A helix whose exposed face is built partly of glycine and alanine gives a binder little to hold. The site on this target, a stress-response A/B barrel domain-containing protein from Leotiomycetes incertae sedis, combines such a helix with a neighboring loop, and it mixes hydrophobic side chains with charges and exposed backbone. A binder has to fit that shallow surface while satisfying the polar groups it covers. Every structure and binding outcome described here was computed, not measured.

The target sequence: MPKVIHIVHFKFFSTAKEDSIRNVCLRFISLKDACKHPISKQPYIVSVVGGKDNSPEGLQNGYSHSFILEFSSTDDRDYYIKHDPDHMAFGGYLTGIVENNVMVMDFTPGVF

The starting design, a 63-residue minibinder: MTERERMEARFAELFAQLEPEDQELSAGVLEFYLGNGGSFADALESLLYFHAEMIRRRRERAQ

A model of the two together, with the target as the first chain:
Amino acid sequence: MPKVIHIVHFKFFSTAKEDSIRNVCLRFISLKDACKHPISKQPYIVSVVGGKDNSPEGLQNGYSHSFILEFSSTDDRDYYIKHDPDHMAFGGYLTGIVENNVMVMDFTPGVF
Amino acid sequence: MTERERMEARFAELFAQLEPEDQELSAGVLEFYLGNGGSFADALESLLYFHAEMIRRRRERAQ
Repeated sequence: MPKVIHIVHFKFFSTAKEDSIRNVCLRFISLKDACKHPISKQPYIVSVVGGKDNSPEGLQNGYSHSFILEFSSTDDRDYYIKHDPDHMAFGGYLTGIVENNVMVMDFTPGVF
Repeated sequence: MTERERMEARFAELFAQLEPEDQELSAGVLEFYLGNGGSFADALESLLYFHAEMIRRRRERAQ
């Protein structure tokens, strides 16, 4: 089954407090354990990693944080995006903290 | 009555059954989704799913 890599980049409002940024990041990481498959009722996200940009090249275009999720299938990725209530709740938490120019890219490794 | 009007009525019905903190979260989700270029129709559909699930979780906790 083709795995999916789901990559998300955030820009935070300049008014966002350090603690709010940290809480967004921790909440995102917590989705690995919180998101449950609708049938098995078990976690279905293979991995969540993320962090603050520390690249010296200066090519970030204003994005400061990135998160990489792995799913075992396109079906799991689609459920996450469209229906998962814990993911939806996380999205609601972002309002007023994360700028509206979230950049998202998804790919299957090796498919060009 | 149009399909959009039916969905909006269903949205309002389920929204009214949410706890206040879930209502605030629902409003935040809608605002963030639309602000990132999402369509209102897609947002409405996803939020109906979210509303139904939050109501279901509340009922399970009450039992």

In the starting model, the binder's second helix ran from target Met88 toward the loop around Thr95 and Val102, while its third helix covered the target from Lys82 to Ala89. Each variant was made from the best design so far, called the reference, and compared with it.

The first variant carried Leu25Met/Asn36Gln/Leu47Val, and modelled binding dropped. In the reference, binder Leu25 lay against target Ala89 and Gly92, Asn36 hydrogen-bonded to the backbone of target Val102, and Leu47 met target Met88. The variant could not be placed reliably on the target, so there were no new contacts to examine, and no single edit could be blamed.

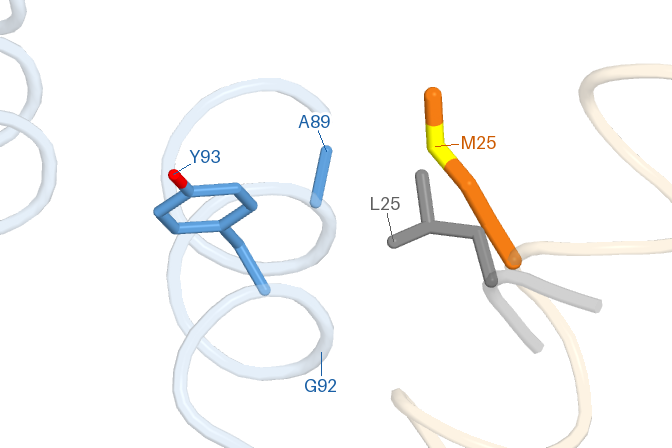
Leu25Met near target Ala89, Gly92 and Tyr93, with the old side chain in gray, the new one in orange and target residues in blue. Throughout, dashed lines are the polar contacts of just the one model drawn; the description keeps to bonds found in a majority of the models.

Taken together, Phe32Ile/Glu53Phe/Arg57Pro appeared to disfavor binding in the prediction. Binder Phe32 had rested among target Leu94, Thr95, Val98 and Val102, while Glu53 touched target Pro85 and Arg57 formed a salt bridge with target Asp86. No dependable arrangement emerged afterward. The lost ring, the altered charges or a proline in the third helix could each have contributed.

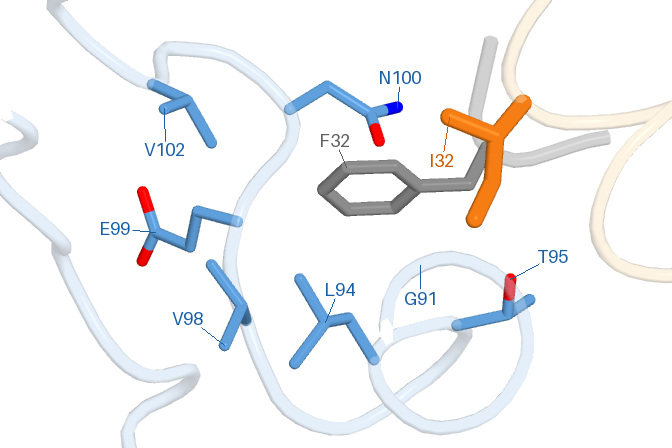
Phe32Ile, with the variant laid onto the earlier design's pose, near target Leu94, Thr95, Val98 and Val102.

The Gly28Ser variant gained predicted affinity and became the reference. This position on the binder's second helix kept its backbone hydrogen bond to target Thr95, and the serine added contact with target Gly92. Binder Phe32 also reached target Gly91. A small side chain plausibly filled space left open over the target's glycines.

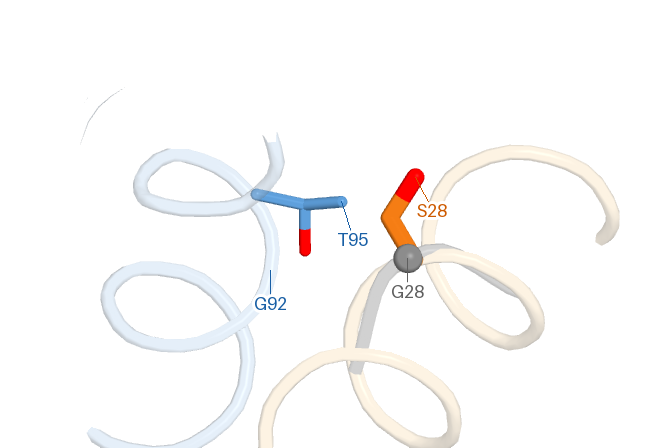
Gly28Ser beside target Gly92 and Thr95.

Arg57Tyr was predicted to be a far worse binder than the reference. The arginine on the third helix had paired with target Asp86, and with tyrosine there the model found no convincing way to seat the binder. A neutral ring cannot replace a long, positively charged side chain in a salt bridge, which suggests that this pairing helped anchor the helix.

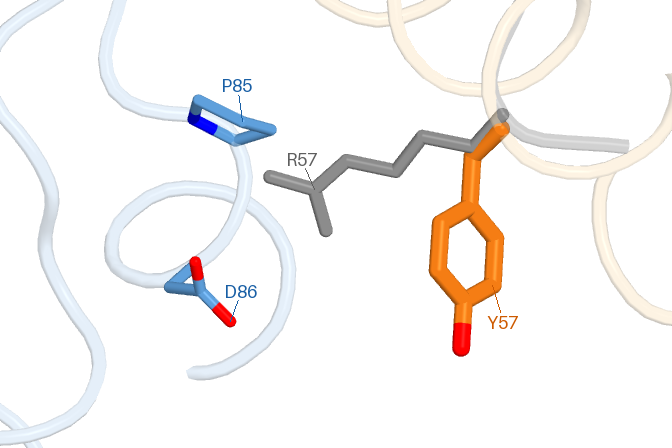
Arg57Tyr near target Pro85 and Asp86.

The Asn36Lys variant was computed to bind more weakly than the reference. On the second helix, the asparagine had touched target Asn100 and Val102 and hydrogen-bonded to the backbone of target Asn101 and Val102. Lysine kept only the contact with Asn100. A short amide can both donate and accept hydrogen bonds, which probably suited the exposed loop better than a long, flexible amine did.

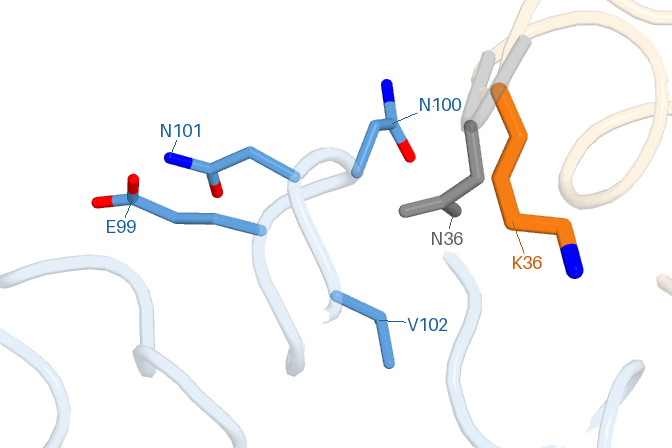
Asn36Lys beside target Glu99, Asn100, Asn101 and Val102.

Phe32Leu sharply weakened predicted binding. The binder's ring had contacted target Gly91, Leu94, Val98 and Val102, where the helix gives way to the loop, and the leucine variant had no trustworthy placement. Leucine is also hydrophobic, so the patch seemed to need the reach or broad face of phenylalanine as well.

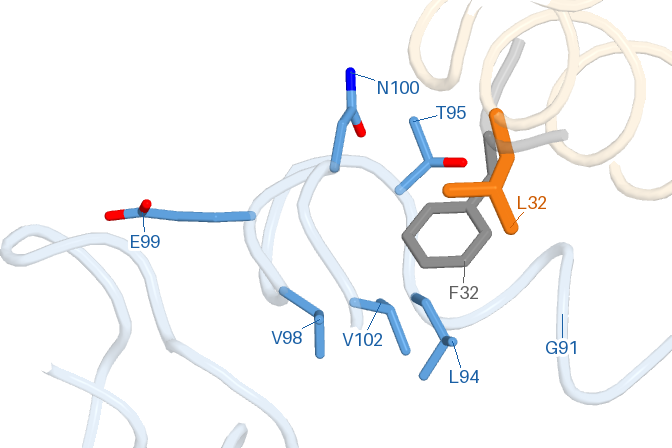
Phe32Leu among target residues including Gly91, Leu94, Val98 and Val102.

With Glu53Gln, modelled binding held steady, and the reference stayed as it was. Both side chains leaned from the third helix onto target Pro85, and binder Tyr49 picked up a contact with target Tyr79 without evident benefit. Proline offers no charge to pair with, so a neutral side chain of similar shape could apparently do the same job.

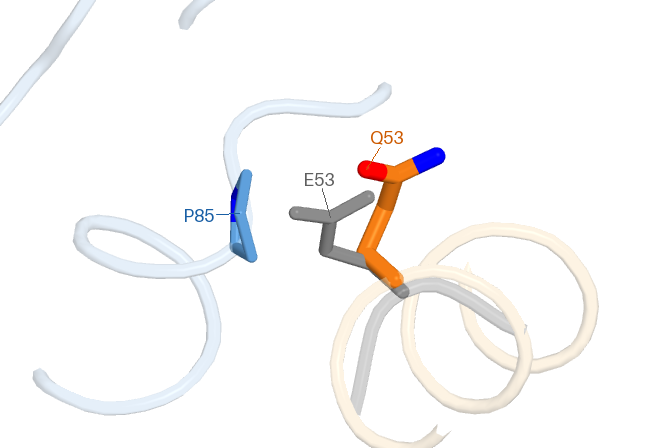
Glu53Gln next to target Pro85.

As a set, Ser28Gln/Val29Tyr/Arg57Met appeared to disfavor binding in the model. Binder Gln28 preserved the serine's contacts, and Tyr29 stayed against target Met88 while trading target Gly92 for Gly91. Met57 gave up the salt bridge and found no lasting partner. Binder Leu25 also lost target Gly92 and Tyr93, and binder Phe50 lost target Ala89. The missing charge was a reasonable suspect, but this variant alone could not separate the edits.

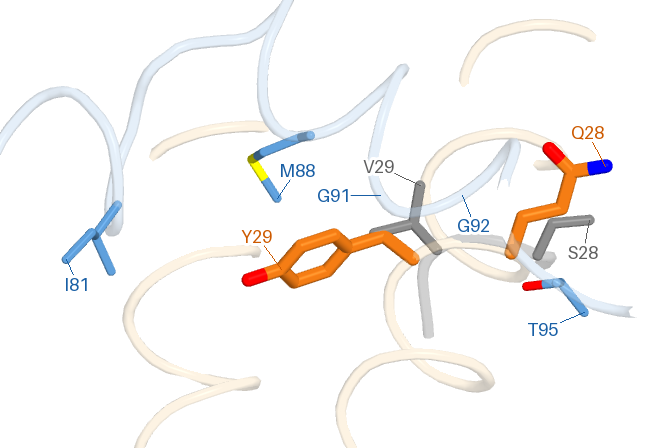
Val29Tyr and Ser28Gln with target Ile81, Met88, Gly91, Gly92 and Thr95.

The variant with Val29Tyr alone gained predicted affinity and became the reference, carrying Ser28 along. The tyrosine on the second helix again met target Met88 and Gly91, where valine had met Met88 and Gly92. A flat ring can lie close to glycine, which may explain the gain. Elsewhere, binder Asn36 added a hydrogen bond to target Asn100 and binder Met54 reached target Pro85, while binder Phe32 and Leu47 let go of target Gly91 and Met88, respectively. The previous loss therefore seemed to come from Ser28Gln, Arg57Met or both.

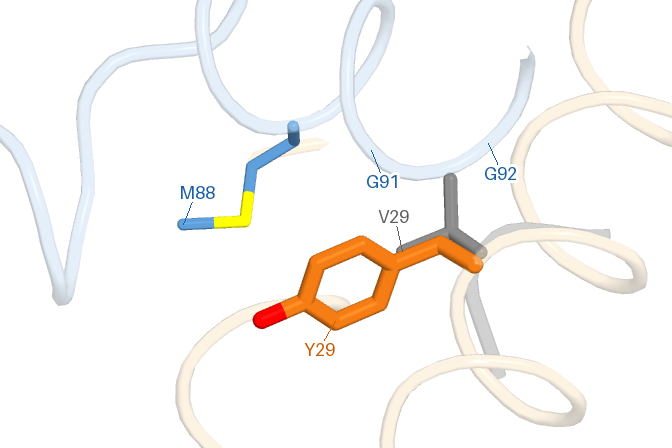
Val29Tyr beside target Met88, Gly91 and Gly92.

Glu31Ile was predicted to be about as good a binder as the reference and was not kept. Either side chain touched target Thr95 from the second helix, although the variant lost the contacts of binder Leu25 with target Ala89 and binder Met54 with target Pro85. A more hydrophobic neighbor for the threonine offered no apparent advantage.

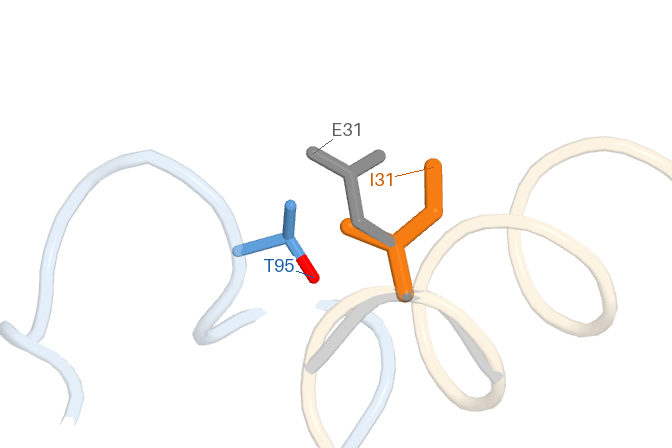
Glu31Ile next to target Thr95.

The Arg10Glu variant was essentially no different from the reference in computed binding, and it too was set aside. This position on the binder's first helix had no sustained contact with the target in either form, which probably explains why reversing its charge mattered little. Binder Met54 again slipped off target Pro85 at no clear cost.

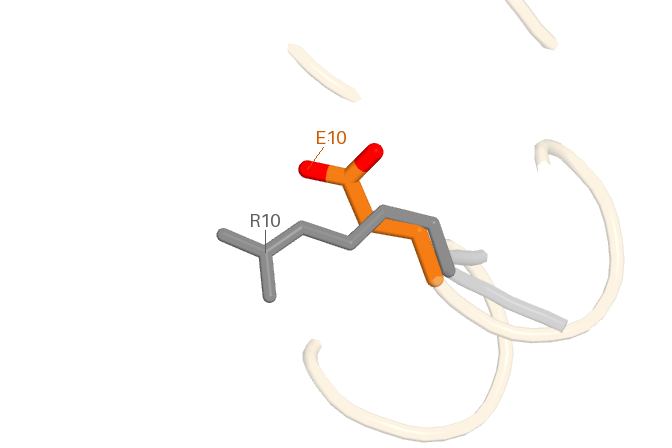
Arg10Glu, with no target residue close enough to be drawn.

Phe32Leu, now made alongside Tyr29, weakened predicted binding. Phenylalanine had spanned target Leu94, Val98 and Val102, whereas leucine touched Gly91 and Leu94 and missed the loop's valines. Binder Asn36 also lost its hydrogen bond to target Asn100. This supported the idea that the smaller side chain could not bridge the target's helix and loop.

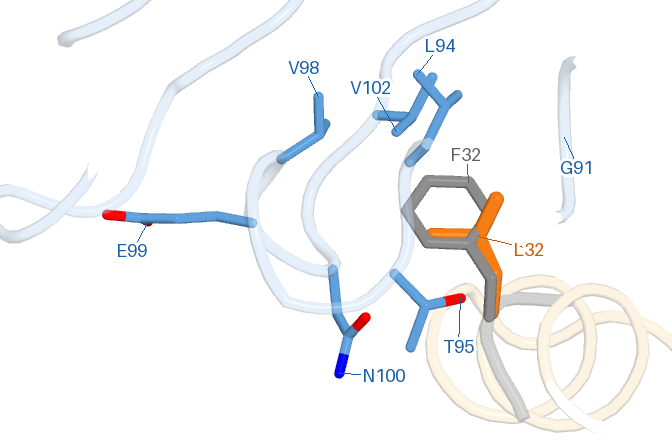
Phe32Leu with target Gly91, Leu94, Val98, Val102 and neighboring residues.

Next came Ser28Gly, and modelled binding rose, making this reversal the new reference. Glycine gave up the contact with target Gly92 but kept the backbone hydrogen bond to target Thr95, so the contacts do not explain the gain. Serine had been favored beside Val29 and glycine was favored beside Tyr29. Perhaps the larger neighbor changed how much room remained between the helices.

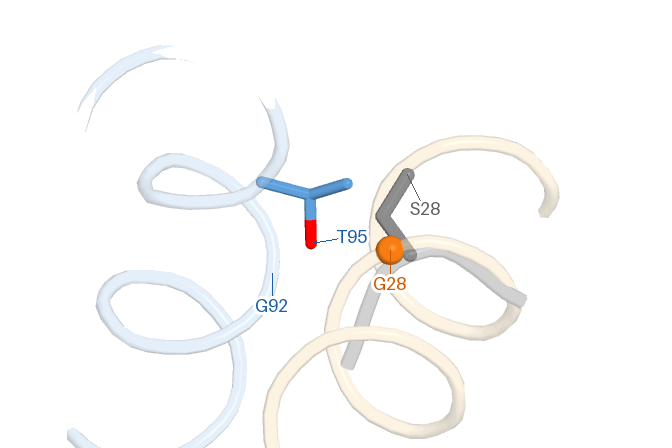
Ser28Gly beside target Gly92 and Thr95.

In combination, Ala16Pro/Phe40Tyr/Arg58Glu appeared to favor binding in the prediction, and all three edits were carried forward. Binder position 16 lay in the first helix and positions 40 and 58 in the third, and none held a stable contact with the target before or after. An effect on the binder's own shape or charge is possible, but the contacts offer no explanation, and no one edit can take the credit.

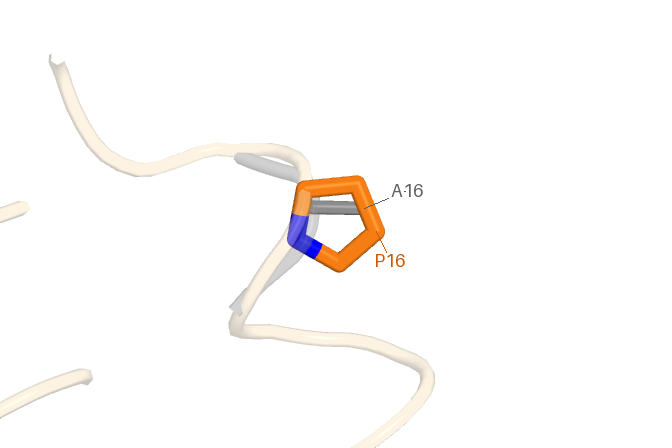
Ala16Pro, with no target residue near enough to be shown.

The Glu31Lys variant kept its predicted affinity, leaving the reference unchanged. Lysine rested against target Thr95 just as glutamate had. With acidic, hydrophobic and basic residues all faring alike, this binder position seemed to need little more than a side chain to lay beside the threonine.

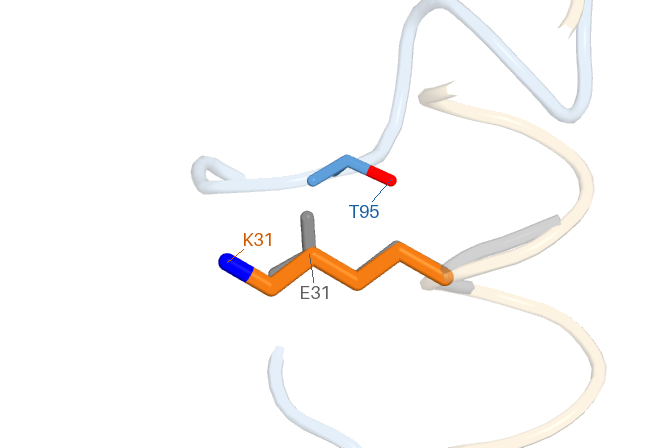
Glu31Lys next to target Thr95.

Glu45Pro was modelled as a worse binder than the reference. The glutamate had only grazed target His83, and proline made no persistent contact. So light a touch seems unlikely to account for the drop. Proline lacks the backbone hydrogen that helical bonding requires, and it may have distorted the third helix right beside binder Ser46, an interface residue.

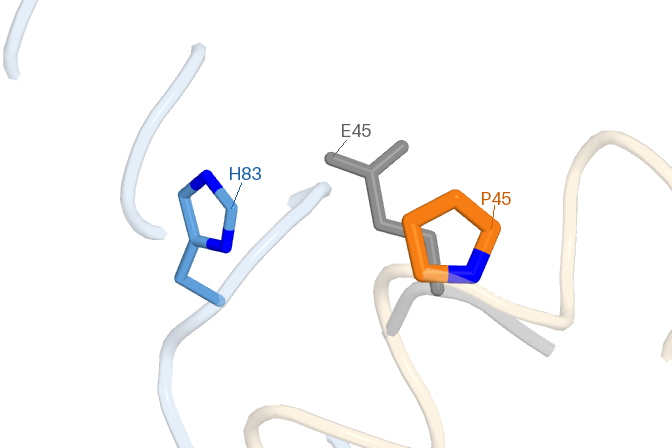
Glu45Pro near target His83.

The Asn36Gln variant was predicted to bind more weakly than the reference. Glutamine still touched target Asn100 and Val102 and bonded to the backbone of Val102, but it lost the hydrogen bonds to Asn100 and to the backbone of target Asn101. The amide was the same, so the extra methylene probably moved it out of register with the loop. As with lysine, a longer side chain made a poorer match.

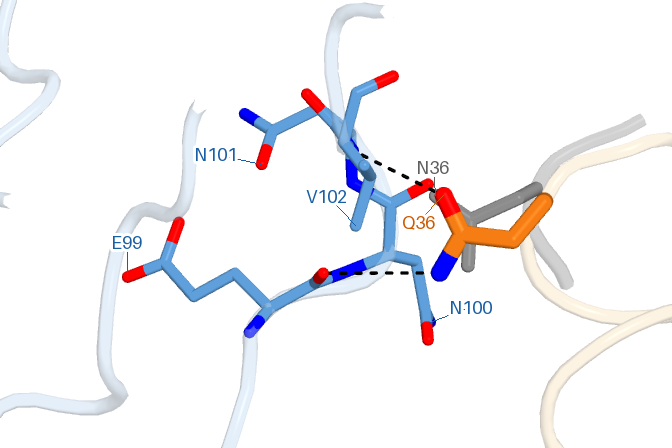
Asn36Gln beside target Glu99, Asn100, Asn101 and Val102.

The best design overall carried Ala16Pro/Val29Tyr/Phe40Tyr/Arg58Glu, with position 28 back at its original glycine. It was predicted to bind far better than the starting design, and its interface was modelled with confidence.

The final sequence: MTERERMEARFAELFPQLEPEDQELSAGYLEFYLGNGGSYADALESLLYFHAEMIRRERERAQ

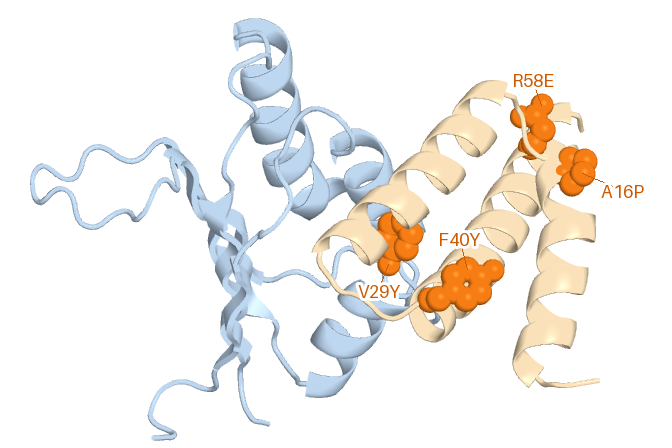
The whole final complex, with the target in pale blue, the binder in pale orange and the side chains that differ from the start as orange spheres.

For this target, the predictions favor a hydrophobic center with a well-matched polar anchor at each end. In the center, they prefer aromatic rings: tyrosine at binder position 29 over target Met88 and Gly91, and phenylalanine at 32 across target Leu94, Val98 and Val102. Beside that tyrosine, glycine is preferred at 28. The anchors are asparagine at binder position 36, whose short amide bonds to the target loop from Asn100 to Val102, and arginine at 57, opposite target Asp86. Binder Leu25, Gly35, Ser46, Tyr49, Phe50 and Met54 also line the modelled interface, although none was edited on its own.

Binder positions 31 and 53 tolerated the substitutions tried singly, and positions away from the interface are worth exploring, since one group of edits there improved predicted binding. The predictions argue against shrinking the side chain at 32, lengthening the one at 36, removing the positive charge at 57, or putting proline into the helix that carries that charge.